Target, an Hpt domain-containing protein from Pannonibacter: MALAADEEAAFDRDRYGPTPPVRRAQLAEATFGNRDLEQEVLRLFLTQSQTLVCRLGDVEAAPERADLVHTLKGSARAIGADRLAGVCETVEAELRAGEAPAMLTLVSLVEEAQDYIRRVLLA

Starting binder, a nanobody: EVQLVESGGGLVQPGRSLTLSCAASGFTGIPLIMGWYRQAPGKQRELVAAILDESTNYADSVKGRFTISRDNAKNSIYLQMNSLRPEDTALYYCAAKQGPFGPIYWGQGTQVTVSS

In silico complex, binder last:
């Protein structure tokens, strides 16, 4: 159940400050204002992001890990999760350059986005 | 190549009706969602109407006056615009999205002008 617009703003401000894990206005534009599609896209993100993070733990080769992060970056952008997408871009570049990737930061932002999404979907 | 081609715009008097059409080509199958946006001079582009399967949604400013419909055999959508007002004057864009995480494709737009 999605929150009303005023309740959404108050929820986001109380929990996440001015930059929530998902920009709801961008998500609404990306889904043509269709509330059912918004919820379905958010549910798909929960499943996909969890699968990608689990695969990141199982895959050792940096090029394969970079491809997984690239996919996560695209999904994050699609739902307006800009902070996560930015870290994905950084981590992807680090992996392809043979540098130590900021993987803990990436996983933390995925979990933040997932928690936010679960609260939105339950409300 | 993905293409969205709008038609049906024009100059009409207040209170009259127009029907806009948008034909989609180059998509893999039927697009997940299609819709109409509009942009008046000096304003931000806004959603007018969208359709996903049989589900429709509308901007508050057009509810009861505009109706979106879809013909899957022709891969087309239509916007029936009744009781047109001067504030409906805008460039109307067709938009479509193939899947949930993919990009939005846009048409070139068709002008609707409502004036005496």
């Amino acid at each position: 159940m999605a929150l009303a617009a005023d309740e959404e703003a108050a929820f986001d401000r109380d929990r996440y400050g001015p930059t929530p894990p998902v920009r709801r206005a961008q998500l609404a534009e990306a889904t043509f204002g269709n509330r059912d599609l918004e919820q379905e896209v958010l549910r798909l993100f929960l499943t996909q992001s969890q699968t990608l993070v689990c695969r990141l733990g199982d895959v050792e080769a940096a090029p394969e890990r970079a491809d997984l992060v690239h996919t996560l970056k695209g999904s994050a952008r699609a739902i307006g999760a800009d902070r996560l997408a930015g870290v994905c871009e950084t981590v992807e570049a680090e992996l392809r350059a043979g540098e130590a990737p900021a993987m803990l930061t990436l996983v933390s932002l995925v979990e933040e986005a997932q928690d936010y999404i679960r609260r939105v979907l339950l409300a | 190549e993905v293409q969205l081609v709008e038609s049906g715009g024009g100059l009409v008097q207040p209170g009259r009706s127009l029907t806009l059409s948008c034909a989609a080509s180059g998509f893999t199958g039927i697009p997940l969602i299609m819709g109409w946006y509009r942009q008046a001079p000096g304003k931000q582009r806004e959603l007018v109407a969208a359709i996903l399967d049989e589900s429709t949604n509308y901007a508050d400013s057009v509810k009861g006056r505009f109706t979106i419909s879809r013909d899957n055999a022709k891969n087309s959508i239509y916007l029936q615009m009744n009781s047109l007002r001067p504030e409906d004057t805008a460039l109307y864009y067709c938009a479509a999205k193939q899947g949930p995480f993919g990009p939005i494709y846009w048409g070139q737009g068709t002008q609707v002008t409502v004036s005496s």

The site runs from the target's loop residue Phe32, past Leu37, to a hydrophobic helical patch around Val41, Leu44, Phe45 and Ala78. Numbering is sequential along each chain, not by an antibody scheme. All structures and outcomes here are computed, so experiments might show otherwise.

## Candidate 1

Problem: Is G35M/K97L affinity-enhancing, reducing or neutral? The binder's Gly35 (CDR1) grazes target Phe32, and its Lys97 (CDR3) lies against that ring.

Solution: Predicted to be affinity-reducing, so the start remains the running best. No reliable pose emerges, leaving the cause unclear.

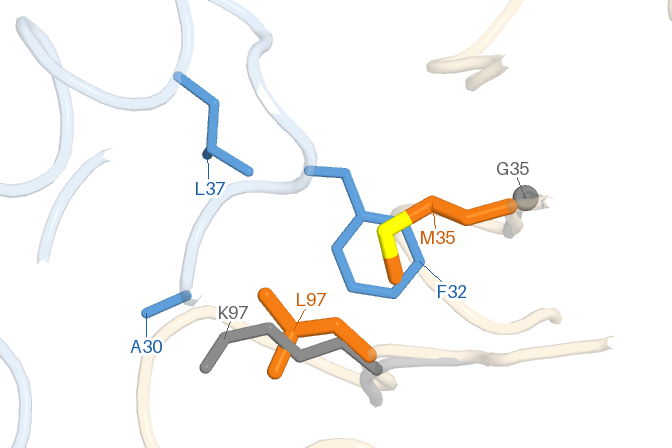
G35M/K97L overlaid on the earlier pose, with old side chains gray, new ones orange, and target Ala30, Phe32 and Leu37 blue. These views use one predicted model apiece and draw its polar contacts as dashes; the text goes by what most predictions agree on, which may be fewer bonds.

## Candidate 2

Problem: Would L32Y/F101T strengthen the grip? The binder's Leu32 (CDR1) touches target Leu37, while its Phe101 (CDR3) covers the hydrophobic patch.

Solution: No, predicted binding stays roughly level, and neither mutation is kept. Tyr32 retains target Leu37 and hydrogen-bonds to Glu40. Thr101 reaches only target Val41 and Ala78, and binder Pro100 leaves target Leu44. The new bond may offset the lost packing.

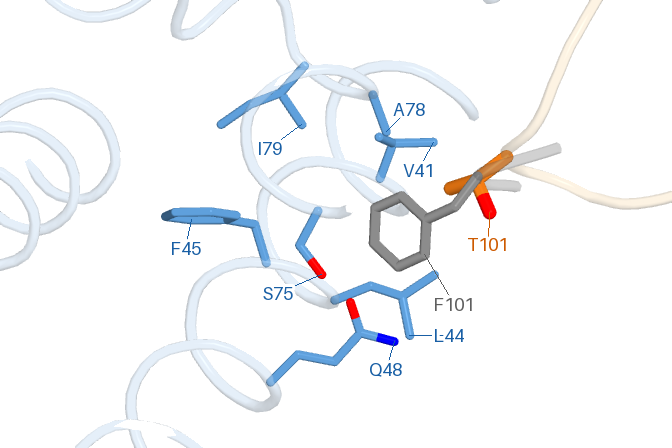
F101T beside target Val41, Leu44, Phe45 and Ala78.

## Candidate 3

Problem: Does I33V/G99S improve complementarity? The binder's Ile33 (CDR1) rests on target Phe32 and Leu37; its Gly99 (CDR3) makes no lasting contact.

Solution: Yes, modelled binding improves, and this becomes the running best. Val33 keeps only target Phe32, and Ser99 gains no partner, so contacts do not explain the gain.

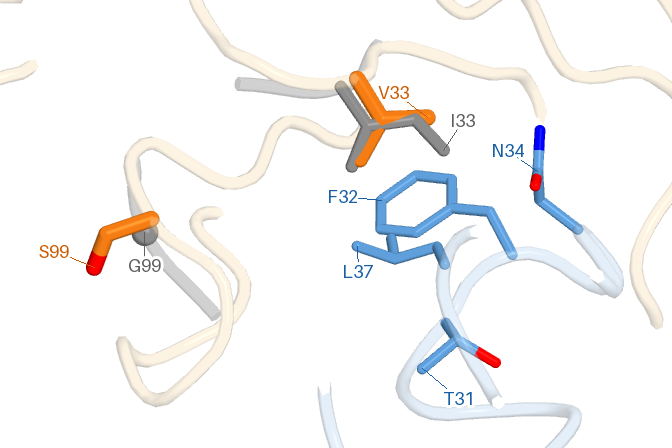
I33V/G99S with target Phe32, Asn34 and Leu37.

## Candidate 4

Problem: Does M34L affect binding? The binder's Met34 (CDR1) only brushes target Phe32.

Solution: It seems to: predicted binding weakens, so Met34 stays. Leucine is equally peripheral, but binder Lys97 loses a hydrogen bond to the target's Ala30 backbone. This position usually faces the nanobody core, so the effect may be indirect.

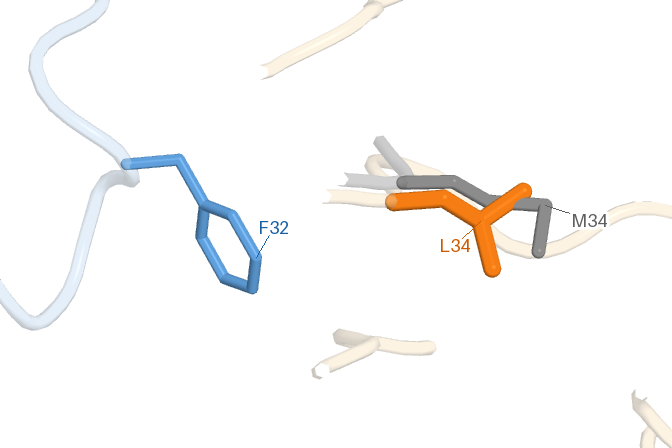
M34L near target Phe32.

## Candidate 5

Problem: Is N57L/P100W affinity-enhancing, reducing or neutral? Binder Asn57 (CDR2) hydrogen-bonds to the target's Phe32 backbone, and binder Pro100 (CDR3) leans on target Leu44.

Solution: Strongly affinity-reducing in the prediction, and discarded. There is no dependable pose. Leucine's side chain cannot hydrogen-bond and tryptophan is far bulkier than proline; either could be responsible.

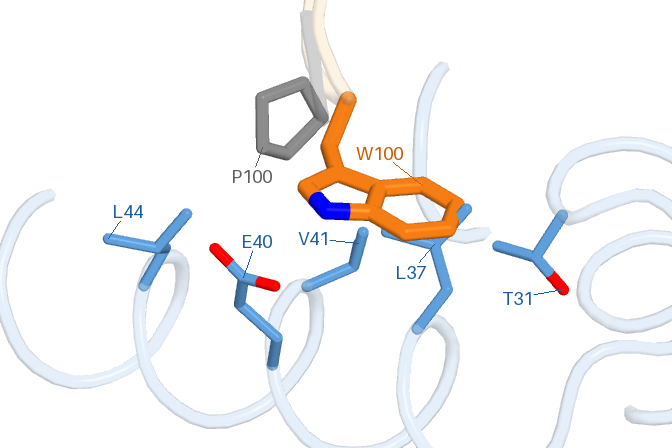
P100W overlaid on the earlier pose, near target Glu40, Val41 and Leu44.

## Candidate 6

Problem: Would M34L/A96F tighten the grip? The binder's Met34 and Ala96 (CDR3) both skim target Phe32.

Solution: No, the modelled grip weakens, and both mutations are dropped. Neither new side chain adds contact. Binder Leu52 shifts from target Leu37 to Asn34, and binder Lys97 again loses its bond, suggesting that the loops are displaced.

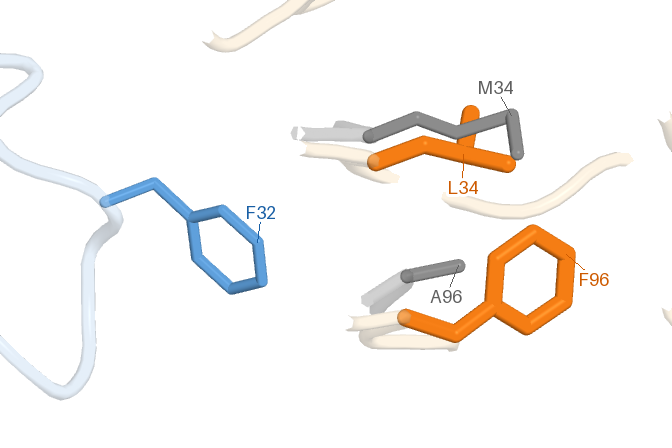
M34L/A96F near target Phe32.

## Candidate 7

Problem: Does L52D/I104V improve the fit? Binder Leu52 (CDR2) contacts target Leu37, and binder Ile104 (CDR3) meets target Ala30 and Phe32.

Solution: Yes, predicted binding improves, and both mutations carry forward. Asp52 hydrogen-bonds to target Asn34, while Val104 keeps both partners. Binder Asn57 adds a bond to the target's Gly33 backbone, and binder Phe101 reaches target Ser75 and Ile79. Closer seating may outweigh the loss of binder Lys97's bond.

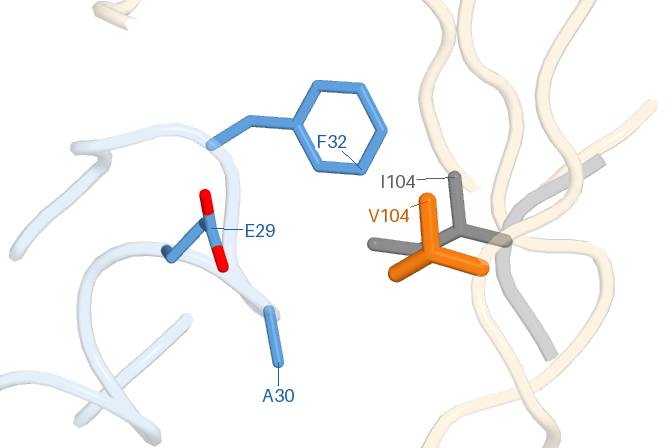
I104V beside target Glu29, Ala30 and Phe32.

## Candidate 8

Problem: Does S55Y/N57S affect binding? In CDR2, Ser55 grazes target Asn34, and binder Asn57 bonds to the target backbone at Phe32 and Gly33.

Solution: Apparently so: computed binding weakens, and the running best stands. Neither replacement holds a contact, and binder Val33 and Phe101 lose target Leu37 and Ile79, respectively. Serine may be too short to reach the backbone, though tyrosine could also contribute.

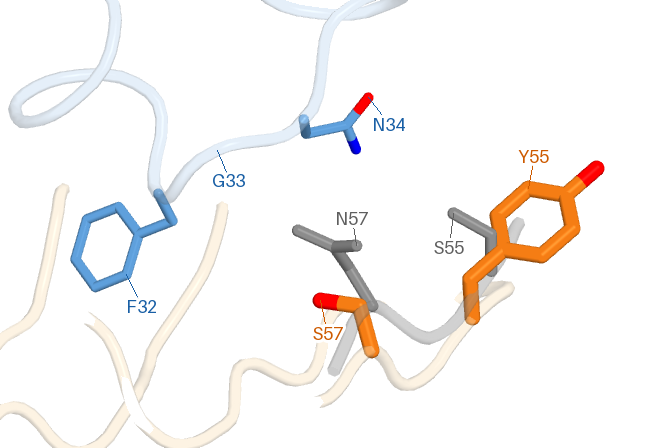
S55Y/N57S with target Phe32, Gly33 and Asn34.

## Candidate 9

Problem: Is V104I affinity-enhancing, reducing or neutral? Binder Val104 sits against target Ala30 and Phe32.

Solution: Affinity-reducing, as modelled, so valine stays. Isoleucine retains target Phe32 but loses Ala30. Its extra carbon probably fits less well, suggesting that valine contributes to the gain in candidate 7.

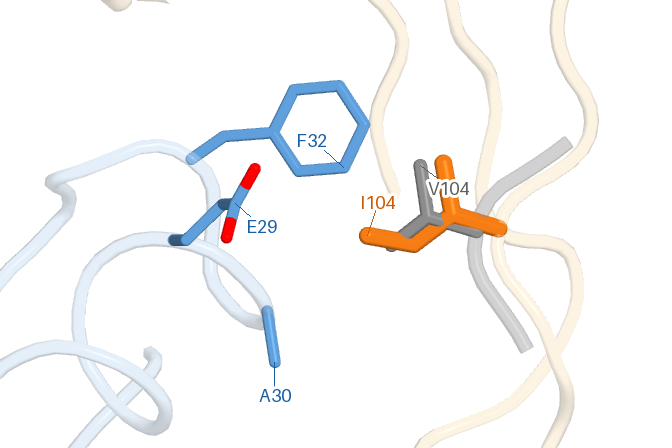
V104I beside target Glu29, Ala30 and Phe32.

## Candidate 10

Problem: Would K97Y/V104R strengthen the hold? Binder Lys97 now only skims target Ala30 and Phe32, while binder Val104 presses on both.

Solution: No, predicted binding weakens sharply, and the pair is dropped. No trustworthy pose results; two larger side chains may overcrowd target Phe32.

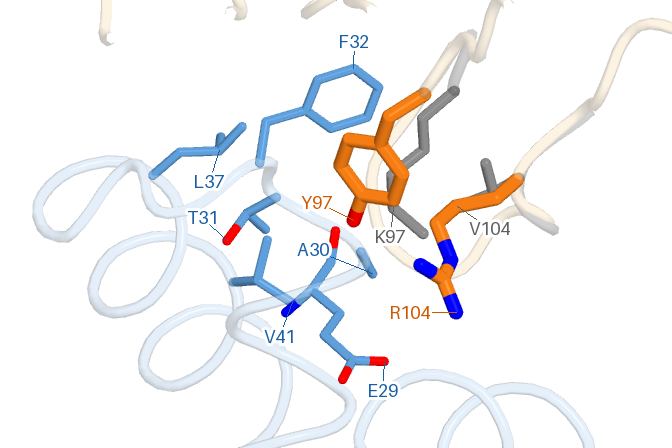
K97Y/V104R with target Glu29, Ala30 and Phe32.

## Candidate 11

Problem: Does L32D/A96M improve complementarity? Binder Leu32 lies against target Leu37, and binder Ala96 hardly reaches target Phe32.

Solution: No, computed binding is far worse, and neither is kept. The pose is uncertain. A charge beside hydrophobic target Leu37 could be costly, as could extra bulk at binder position 96.

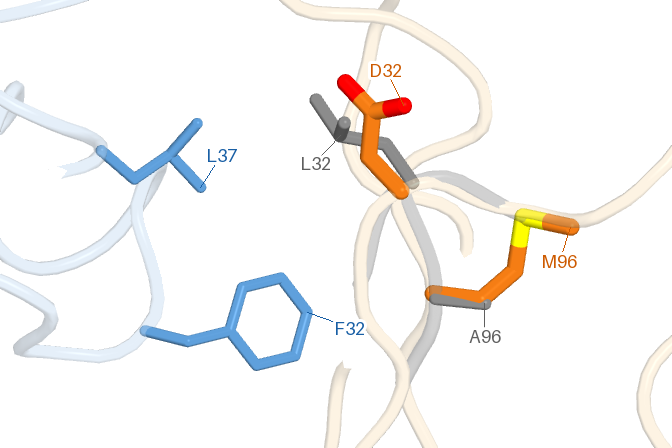
L32D/A96M with target Phe32 and Leu37.

## Candidate 12

Problem: Does A50L affect binding? Binder Ala50 (CDR2) sets its methyl group against target Phe32.

Solution: It seems to: predicted binding weakens greatly, so alanine stays. No convincing pose remains. Leucine probably takes up space that the target's ring needs.

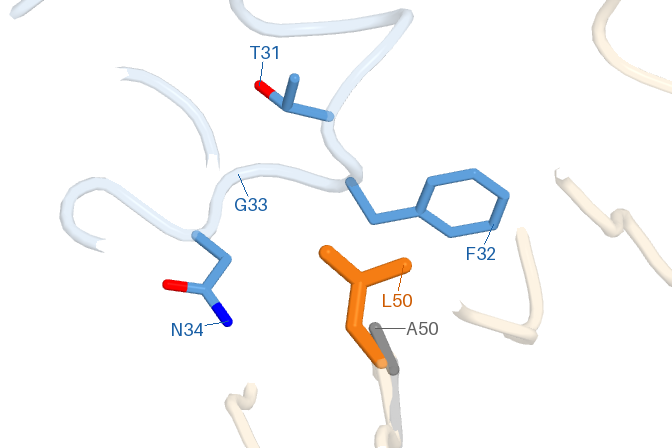
A50L overlaid on the earlier pose, near target Phe32, Gly33 and Asn34.

## Candidate 13

Problem: Is L32Y/F101Y affinity-enhancing, reducing or neutral? Binder Leu32 touches target Leu37; binder Phe101 nestles among target Val41, Leu44, Phe45, Gln48, Ser75, Ala78 and Ile79.

Solution: Predicted to be strongly affinity-reducing, and discarded, with no reliable pose. Burying Tyr101's hydroxyl in a mostly nonpolar pocket is a plausible cause, since candidate 2 tolerates Tyr32, but neither mutation is tested alone.

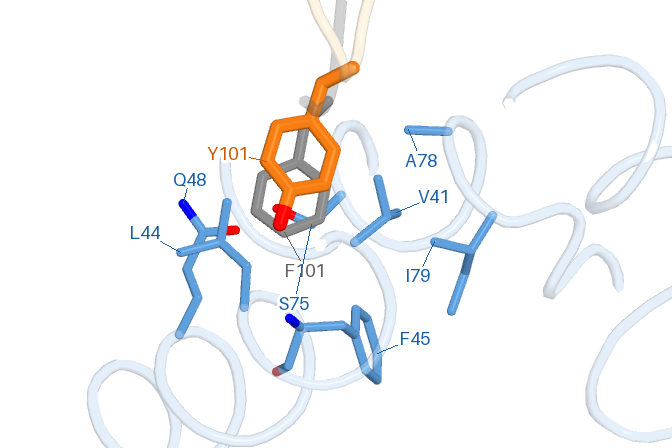
F101Y with target Val41, Phe45, Ser75 and Ile79.

## Candidate 14

Problem: Would D52H strengthen the grip? Binder Asp52 hydrogen-bonds to target Asn34.

Solution: Yes, predicted binding strengthens greatly, making this the running best. His52 lies against target Leu37 and hydrogen-bonds to Glu40, while binder Ser55 now bonds to target Asn34. Histidine seems to combine packing, as leucine offers, with hydrogen bonding, as aspartate offers. There are costs: binder Asp53 nears the like-charged target Glu40, and binder Tyr37 and Val104 lose contacts with target Glu29 and Ala30, respectively.

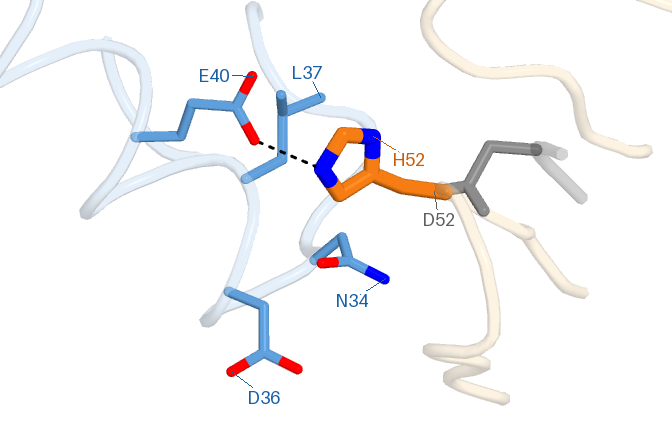
D52H with target Asn34, Asp36, Leu37 and Glu40.

## Candidate 15

Problem: Does P100D improve the fit? Binder Pro100 rests on target Leu44.

Solution: No, modelled binding worsens, so proline stays. Asp100 touches target Val41 and Leu44 but sits near Glu40, and binder Ser55 loses bonds to target Asn34 and Asp36. Charge repulsion or a looser loop could explain the decline.

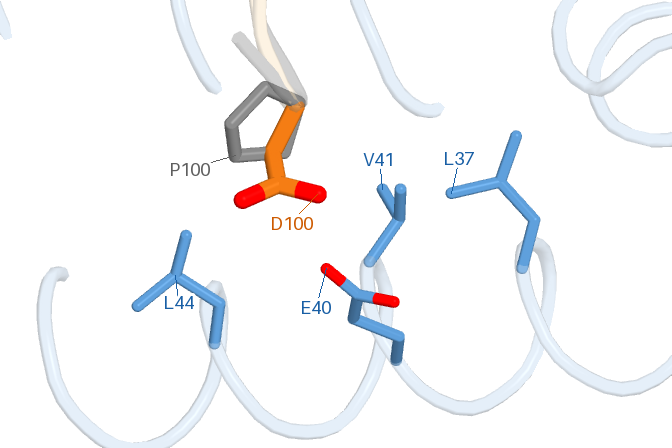
P100D beside target Glu40, Val41 and Leu44.

## Candidate 16

Problem: Does V33W/T56A affect binding? Binder Val33 contacts target Phe32 and Leu37; binder Thr56 (CDR2) brushes target Asn34.

Solution: It appears to: predicted binding falls steeply, and both are dropped. Trp33 keeps both partners, and Ala56 has none. Binder Tyr37 and Arg45 engage target Glu29, but binder Leu32 and His52 lose target Leu37, and the histidine's bond to target Glu40 breaks. Tryptophan may wedge its neighbours away.

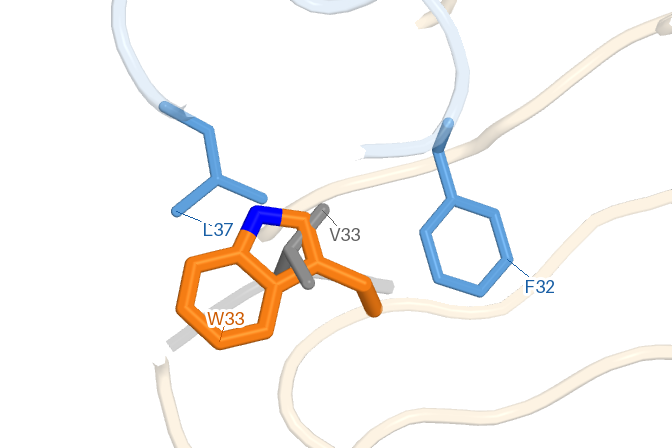
V33W beside target Phe32 and Leu37.

## What the target wants

The overall best is candidate 14, carrying I33V/L52H/G99S/I104V and predicted to bind far better than the start: EVQLVESGGGLVQPGRSLTLSCAASGFTGIPLVMGWYRQAPGKQRELVAAIHDESTNYADSVKGRFTISRDNAKNSIYLQMNSLRPEDTALYYCAAKQSPFGPVYWGQGTQVTVSS

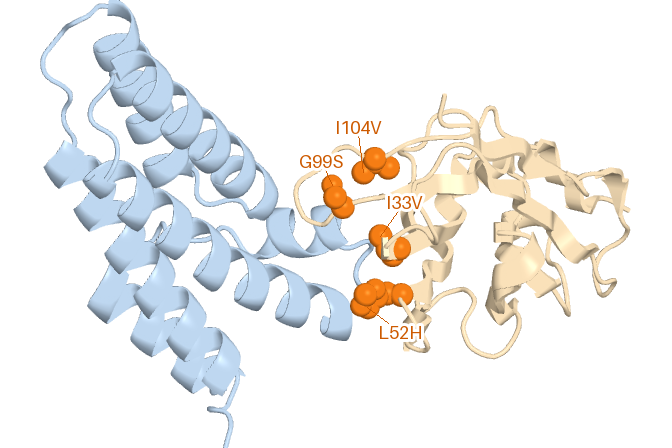
The final complex, with the target pale blue, the binder pale orange and side chains that differ from the start as orange spheres.

The predictions favor a binder that surrounds target Phe32 without crowding it, using compact Val33, Ala50, Ala95 and Val104 alongside Tyr37, Leu47 and Lys97. They favor nonpolar side chains on the target's helices: binder Leu32 against target Leu37, and binder Pro100 and Phe101 on the hydrophobic patch. In CDR2, they favor His52, which both packs and hydrogen-bonds, with polar Ser55 and Asn57 bonding to the target's loop.

They disfavor extra bulk at binder positions 50 and 104, leucine at 34, and aspartate at 100, near target Glu40. Less certainly, because the evidence comes from paired mutations, they also warn against tryptophan at binder position 33, aspartate at 32, tyrosine at 101 and replacing Asn57 or Lys97.